Substitutions in an antibody Fv against a GyrI-like protein

The target is a GyrI-like small molecule binding domain-containing protein from Bacilli.

Target sequence: MIRKYLKRIFIRDYDPFAIKLGYQKWKEAKENTFAIFYSERDAWWFATELPDNKWAVWNDEGQMPHPFTVFSTWGEAIGYLREVFEQEGFPEQNWKPEGYNEGEDVFLKRPDKKMCEEVRLFVMERSFE

Starting antibody Fv: VH: DVQLQESGPSLVKPSQTLSLTCSVTGDSVTSRFWSWIRKFPGNRLEYMGYVNHYGIPYYNPSLKSRISITRDTSKNQYYLDLNSVTTEDTATYYCANGSGSYWGQGTLVTVSA VL: DIVLTQSPATLSVTPGNSVSLSCRASQSVKKFLHWYQQKSHESPRLLIKYALILVSGIPSRFSGSGSGTDFTLSINSVETEDFGMYFCQQSKEKTSTFGGGTKLEIK

This is the structural model for those sequences.
Amino acid sequence: MIRKYLKRIFIRDYDPFAIKLGYQKWKEAKENTFAIFYSERDAWWFATELPDNKWAVWNDEGQMPHPFTVFSTWGEAIGYLREVFEQEGFPEQNWKPEGYNEGEDVFLKRPDKKMCEEVRLFVMERSFE
Amino acid sequence: DVQLQESGPSLVKPSQTLSLTCSVTGDSVTSRFWSWIRKFPGNRLEYMGYVNHYGIPYYNPSLKSRISITRDTSKNQYYLDLNSVTTEDTATYYCANGSGSYWGQGTLVTVSA
Amino acid sequence: DIVLTQSPATLSVTPGNSVSLSCRASQSVKKFLHWYQQKSHESPRLLIKYALILVSGIPSRFSGSGSGTDFTLSINSVETEDFGMYFCQQSKEKTSTFGGGTKLEIK
Repeated sequence: MIRKYLKRIFIRDYDPFAIKLGYQKWKEAKENTFAIFYSERDAWWFATELPDNKWAVWNDEGQMPHPFTVFSTWGEAIGYLREVFEQEGFPEQNWKPEGYNEGEDVFLKRPDKKMCEEVRLFVMERSFE
Repeated sequence: DVQLQESGPSLVKPSQTLSLTCSVTGDSVTSRFWSWIRKFPGNRLEYMGYVNHYGIPYYNPSLKSRISITRDTSKNQYYLDLNSVTTEDTATYYCANGSGSYWGQGTLVTVSA
Repeated sequence: DIVLTQSPATLSVTPGNSVSLSCRASQSVKKFLHWYQQKSHESPRLLIKYALILVSGIPSRFSGSGSGTDFTLSINSVETEDFGMYFCQQSKEKTSTFGGGTKLEIK
């Protein structure tokens, strides 16, 4: 109950970040955002498809608006994310790209937007800890 | 929280092996990469190498034939052995995790006859 | 080997003023550039990872920018606890390297 109320409050605070990504509202940005892997300190790494069909990669550590790096293609974005993941040395179970059915290869195809609802939950989890 | 602590001798004679231990608490030595870094007089930092979560080491080429980084999962420790030391190996030695988020306090090792 | 060149070697500043510290790489390290602070008698502390990302618990007056070969650490309104050494580190290669450091001192 209290956590759901706090999620609603912090969702409104994300609009400035969405504007930097090129969206009007966070609702639009998060529908195009995919969690990729879990890192330390309960932070996650994300990829967001931008309105110009490029990809922003960002980590949700710290306060909004988060810094992000833009890549022209999904292949470049996911390749960078994999390189970061491997440098950190986290267990492979932390690699959990959203937007894929079991067995699909994230390096061969972009993620499916129809699975974006789980991303909304991941983005807000830090607000409650 | 993760904590690291170096232990070992503060004085080593030339040509001997410098051996240090890093004790890890708050995390498993098998769940991250673990590294050794040293700081020379004059504030120059040198990355010495790391051991990955499978126990496979990777070394700075400048140290390649002299260095060994190993671990003991039952003690939750990892180790530095540096062979054939000279006075140029005098430095403060740090253990740290691979991302550099956690560091030990550092231990000064002097190599002197 | 990837050489990181930090400038200036020493930077004197009055608290309250803002500063920028430079790190230049001999070849592209993309975004694999990290910034550390080391105060006297302390271990290094990670401030900025992957060029841009402020580590949790680090004051918001610190920020990072850059990609490729040119990187900057900025400190907005320097405080007395900020004085000390600052190092950049590249992790593009498994044989990571550090810059020579910039000493930030009171003017």

All structures here are computer models, and the binding outcomes are predicted from them rather than measured.

The first design makes the substitution L:F32Y (H: and L: mark the antibody's heavy and light chains, each numbered sequentially, and target residues have no prefix). In CDR-L1, L:F32 rests against Y80, E83, V84 and Q87 on a target helix. Introduced into this binder, tyrosine is a large setback for predicted binding. The variant has no reliable placement on the target, so its contacts are unknown. Tyrosine adds only a hydroxyl, which suggests that the site lacks either room or a hydrogen-bond partner for it. The starting Fv remains the current lead.

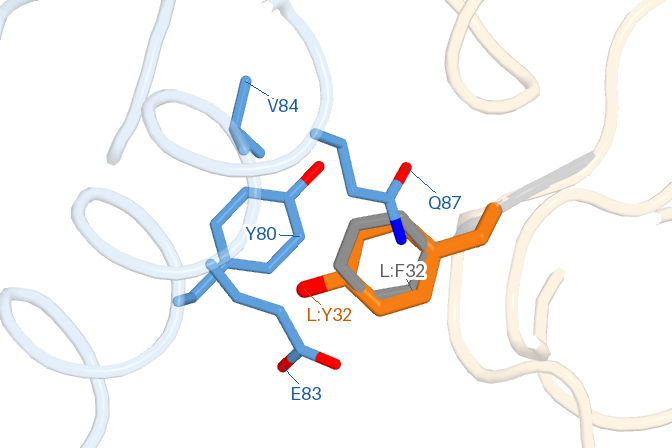
L:F32Y laid onto the earlier pose, with the old side chain in gray, the new one in orange, and target residues Y80, E83, V84 and Q87 in blue. Each close-up shows one of several predicted models, with close polar atoms joined by dashes; only those that persist from model to model count as bonds in the text.

Next comes H:F33R in CDR-H1, where the phenylalanine touches Q87 and G89 at the end of that helix. Should it be adopted, the target is expected to be held about equally tightly. Arginine still leans on Q87 and hydrogen-bonds to the backbone of E86, perhaps an even trade for the ring's contact with G89. The phenylalanine stays.

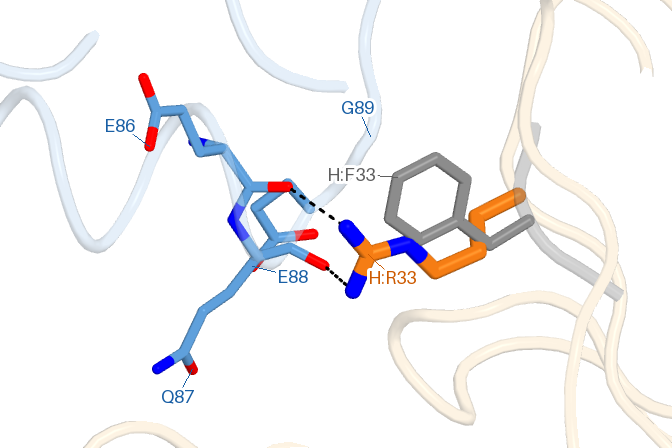
H:F33R beside target residues E86, Q87, E88 and G89.

L:I53L changes a CDR-L2 isoleucine that lies against W45. The variant's modeled grip on the target is far looser than before, and it is set aside. No dependable pose emerges. The two side chains have the same size and differ in where they branch, so the fit against the tryptophan probably depends on shape as well as hydrophobicity.

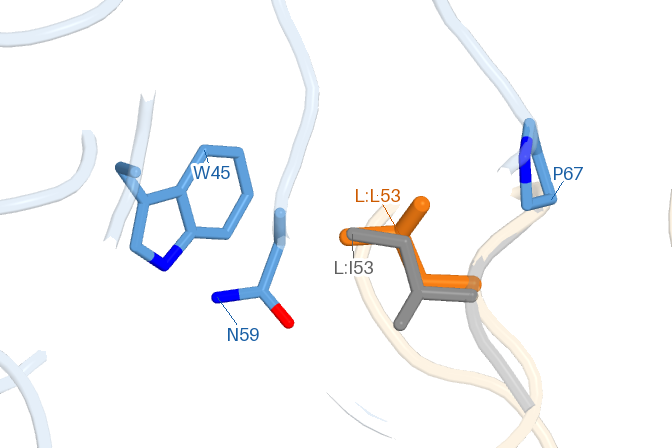
L:I53L with target residues W45, N59 and P67.

In CDR-L3, L:K92I replaces a lysine that forms a salt bridge with E83. Predicted affinity goes down, so the lysine is kept. The modeled complex is too uncertain to read, but isoleucine cannot pair with a carboxylate, making the lost salt bridge a likely cause.

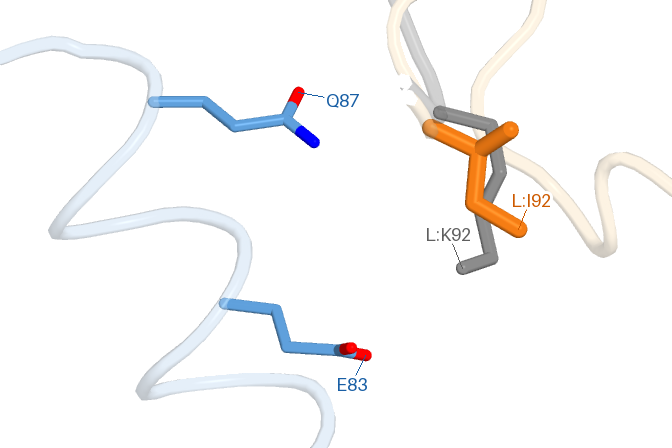
L:K92I near target residues E83 and Q87.

L:K31L replaces a CDR-L1 lysine that sits against T69 and Y80. In this variant, predicted recognition of the target is better, and it becomes the current lead. Leucine touches the same residues. The lysine had no salt bridge here and was probably contributing its hydrocarbon stem; leucine can supply similar packing without drawing a charge out of water.

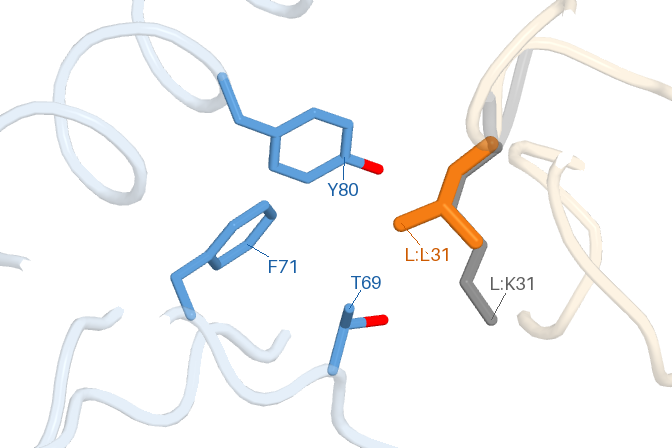
L:K31L with target residues T69, F71 and Y80.

H:R32G removes a CDR-H1 arginine that is salt-bridged to E40. The substitution is an improvement for computed binding and is carried forward. Glycine only grazes E88 and G89, so the contacts do not explain the gain. Less bulk or a freer backbone may help the loop settle.

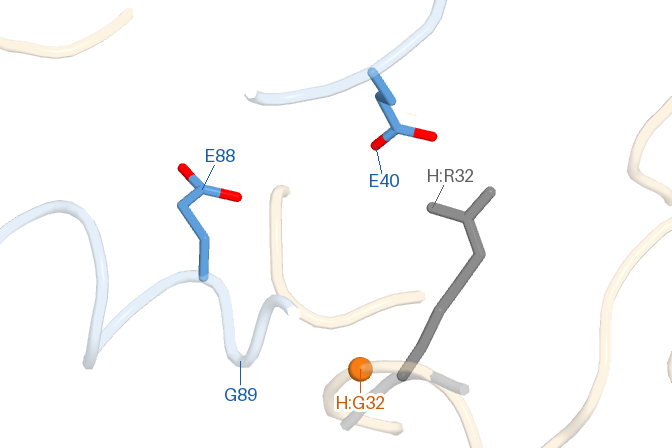
H:R32G with target residues E40, E88 and G89.

L:S91Y changes a CDR-L3 serine that hydrogen-bonds to Q87 through both backbone and side chain. With tyrosine there, the target is predicted to be held far more weakly, and the serine stays. The model finds no convincing arrangement for the complex. A large ring plausibly cannot fit where the small serine hydroxyl meets Q87.

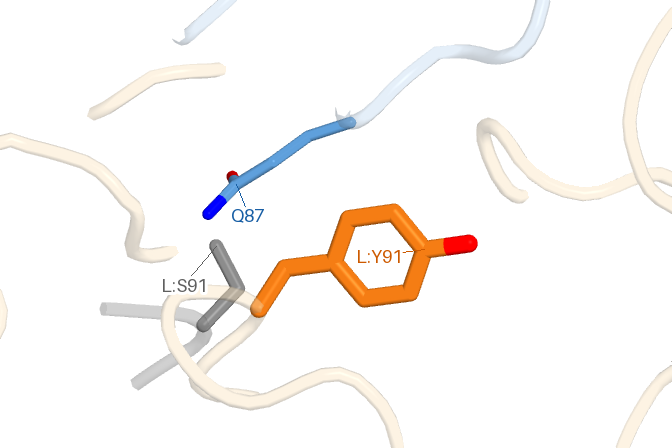
L:S91Y beside target residue Q87.

H:Y54D alters a CDR-H2 tyrosine that has no consistent contact with the target. The variant's predicted grip is hardly tighter or looser than before, and the current lead is unchanged. Aspartate finds no lasting partner either, which probably explains the indifference. Elsewhere, L:K49 comes near the similarly charged R41.

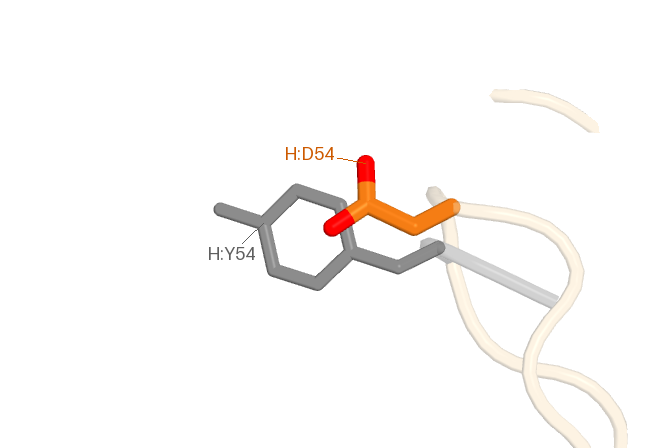
H:Y54D, with no target residue close enough to be drawn.

Back in CDR-L2, L:L52N replaces a leucine resting on P67. Computed affinity goes up, making this the current lead. Asparagine keeps the P67 contact and adds a hydrogen bond to T69, although L:S56 loses one to E61. A short polar side chain seems to suit a spot where a proline ring and a threonine are both within reach.

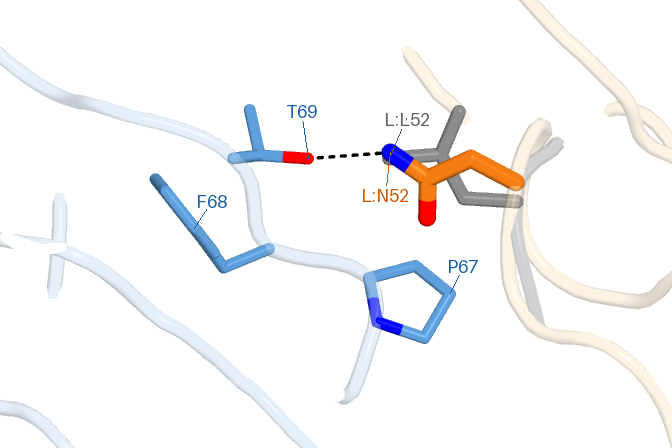
L:L52N with target residues P67, F68 and T69.

L:S91Y is now tried on this updated background, where the serine has the same hydrogen bonds to Q87. Modeled recognition of the target is far poorer, and the substitution is dropped. This time the contacts can be read: tyrosine keeps the backbone bond and presses against Q87, but the side-chain bond is gone. Both results suggest that added packing cannot replace a small, well-placed hydroxyl.

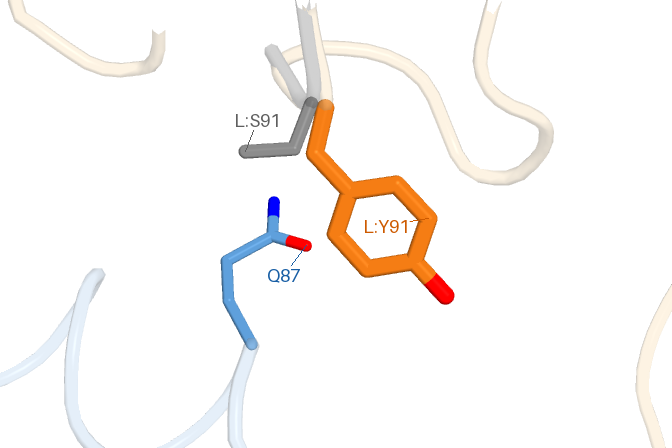
L:S91Y in the updated binder, beside target residue Q87.

L:N52K exchanges the asparagine that touches P67 and hydrogen-bonds to T69. In this binder, lysine is a major setback for predicted binding, so asparagine is retained. The P67 contact survives and the T69 bond does not. Leucine lacked that bond too, and lysine may pay a further price for bringing a long, charged side chain to uncharged neighbors.

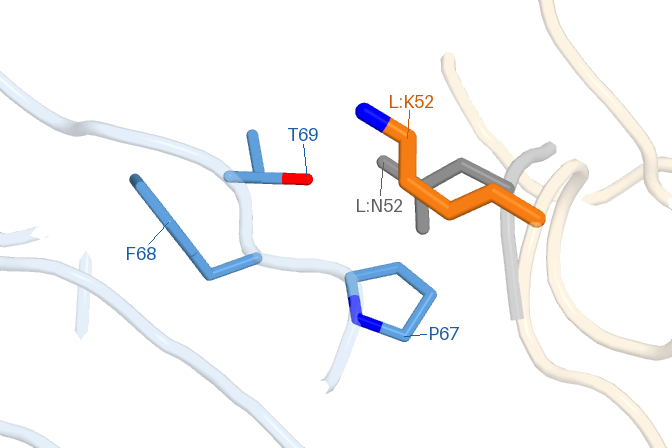
L:N52K with target residues P67, F68 and T69.

The next design revisits H:F33R, now with glycine next door and the phenylalanine touching only G89. The prediction is that the target would be held about as tightly as before, and the current lead stands. Arginine lies against Q87 and hydrogen-bonds to its backbone, while H:G32 gains a backbone-to-backbone bond with G89. Again, the polar contacts appear only to make up for the lost ring.

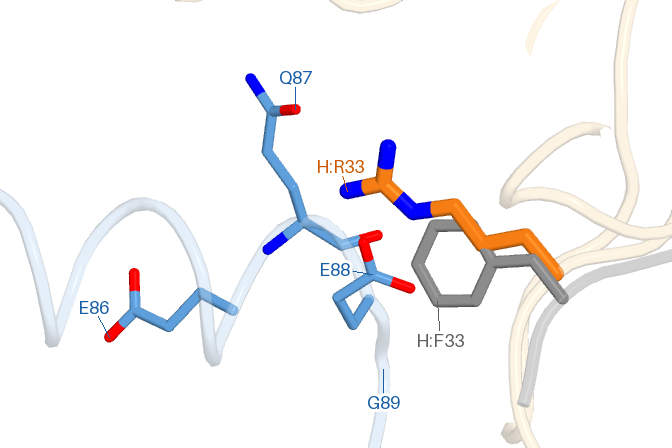
H:F33R in the updated binder, with target residues E86, Q87, E88 and G89.

L:L31N puts asparagine in place of the leucine that meets T69 and Y80. The variant's computed grip is much looser, and leucine stays. The binder shifts on the target, leaving L:N31 just brushing P91 and Q93, and L:N52 loses its bond to T69. With leucine ahead of both lysine and asparagine, this position appears to need nonpolar packing.

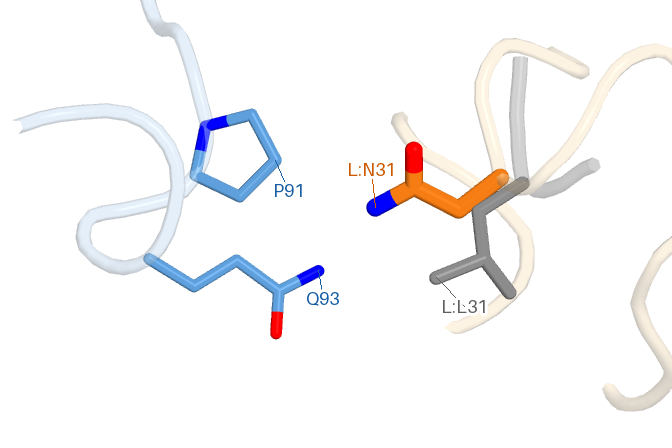
L:L31N near target residues P91 and Q93, with the old binder laid onto the new pose.

One design combines L:K30S, L:L31F and L:Y50I. In the current lead, L:K30 forms a salt bridge with E83, L:L31 touches T69 and Y80, and L:Y50 in CDR-L2 sits against W45 and V84 while hydrogen-bonding to E88. Predicted affinity falls sharply, and none of the substitutions is kept. There is no trustworthy pose to inspect. The lost charge pair, a bulkier residue at L:31, or the missing tyrosine ring and hydroxyl could each contribute, and their effects cannot be separated.

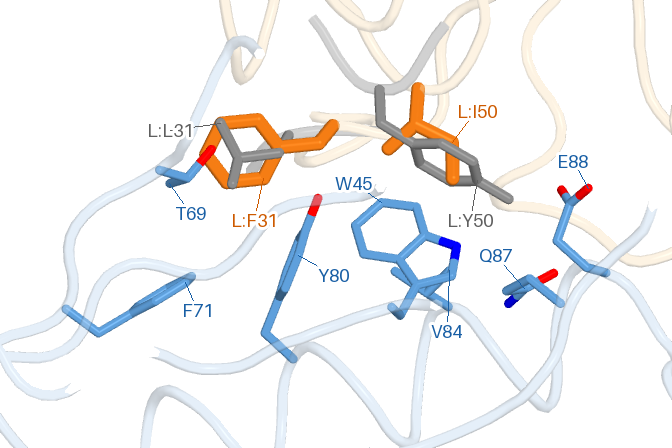
L:Y50I and L:L31F with target residues including W45, T69, Y80, V84 and E88.

Another design combines H:F33R, H:Y54D and H:S101R. Beforehand, H:F33 touches G89, while neither H:Y54 nor the CDR-H3 residue H:S101 has a stable partner in the current lead. Predicted recognition of the target is better, and all three are carried forward.

H:R101 reaches E40 and E61 with salt bridges and lies against R41, despite their like charges. H:R33 again touches Q87 and bonds to its backbone, and H:D54 remains without a partner. Hydrogen bonds also appear between the backbones of H:G32 and G89, and between H:N97 and E40. The first two substitutions were neutral separately, so an arginine among these glutamates is a plausible source of the gain. But H:S101R is not tested alone, and the credit belongs to the combination.

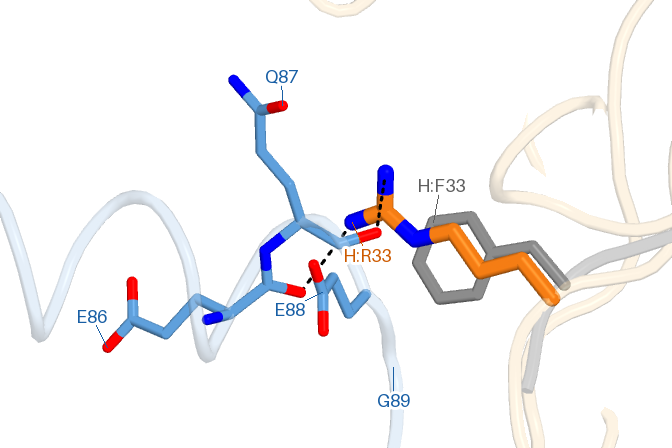
H:F33R in the combined design, with target residues E86, Q87, E88 and G89.

H:G32Y, H:R33K and H:N52Y then go in together. The glycine bonds to the backbone of G89, the arginine engages Q87, and the CDR-H2 asparagine only skims G89. The set is a neutral change for predicted binding and is not adopted. H:Y32 keeps the backbone bond and adds packing with F90 and P91. H:K33 keeps the bond to Q87 but loses the packing there. H:Y52 rests on G89 and bonds to the backbone of E86, and L:Y50 gains packing with E88. The contacts do not explain why these additions bring no gain, though opposing effects may cancel.

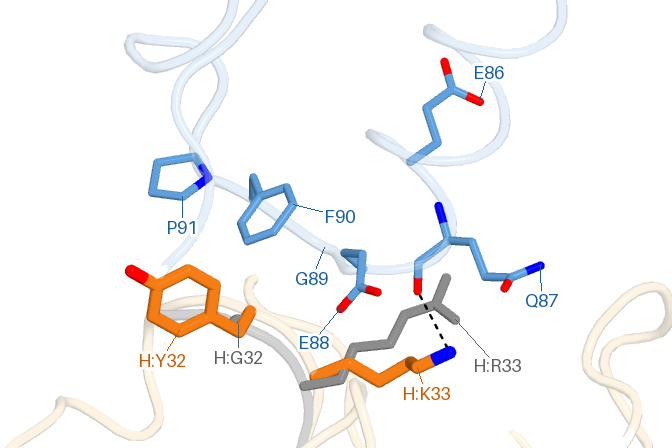
H:G32Y and H:R33K with target residues E86 through P91.

The best design overall carries H:R32G, H:F33R, H:Y54D, H:S101R, L:K31L and L:L52N. Its predicted binding is far better than that of the starting Fv, and its interface is modeled with confidence.

Final sequence: VH: DVQLQESGPSLVKPSQTLSLTCSVTGDSVTSGRWSWIRKFPGNRLEYMGYVNHDGIPYYNPSLKSRISITRDTSKNQYYLDLNSVTTEDTATYYCANGSGRYWGQGTLVTVSA VL: DIVLTQSPATLSVTPGNSVSLSCRASQSVKLFLHWYQQKSHESPRLLIKYANILVSGIPSRFSGSGSGTDFTLSINSVETEDFGMYFCQQSKEKTSTFGGGTKLEIK

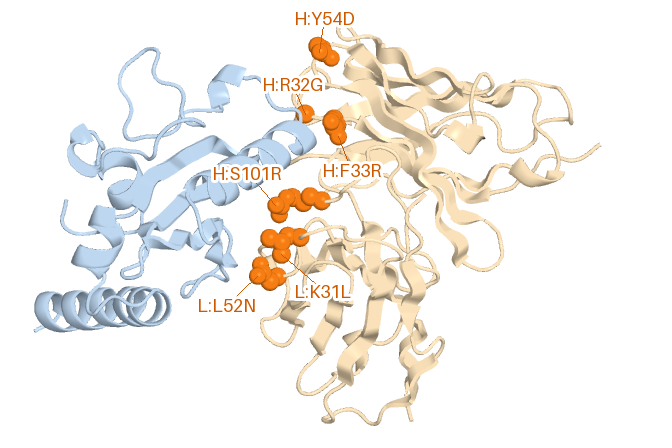
The whole final complex, with the target in pale blue, the binder in pale orange, and side chains that differ from the start as orange spheres.

Against this target, the predictions favor a closely fitted light chain over W45, T69 and the helix from Y80 to E88. That means leucine at L:31, phenylalanine at L:32 and isoleucine at L:53 for packing, and a small serine at L:91 for hydrogen bonding to Q87. Tyrosine at L:50 offers both kinds of contact, though it is never varied alone. Asparagine is the best residue tried at L:52, but its bond to T69 is absent from the final model and may not be the whole reason.

Around that core, the models favor positive side chains facing glutamates: L:K30 and L:K92 at E83, L:K49 at E61, and H:R101 at E40 and E61, with the most direct evidence for L:K92. The heavy chain near Q87 and G89 is more forgiving, accepting phenylalanine or arginine at H:33, although glycine beats arginine at H:32 despite the lost salt bridge. The predictions argue against lysine or asparagine at L:31, lysine at L:52, a bulky ring at L:91, and even changes as modest as an added hydroxyl at L:32 or a shifted branch at L:53.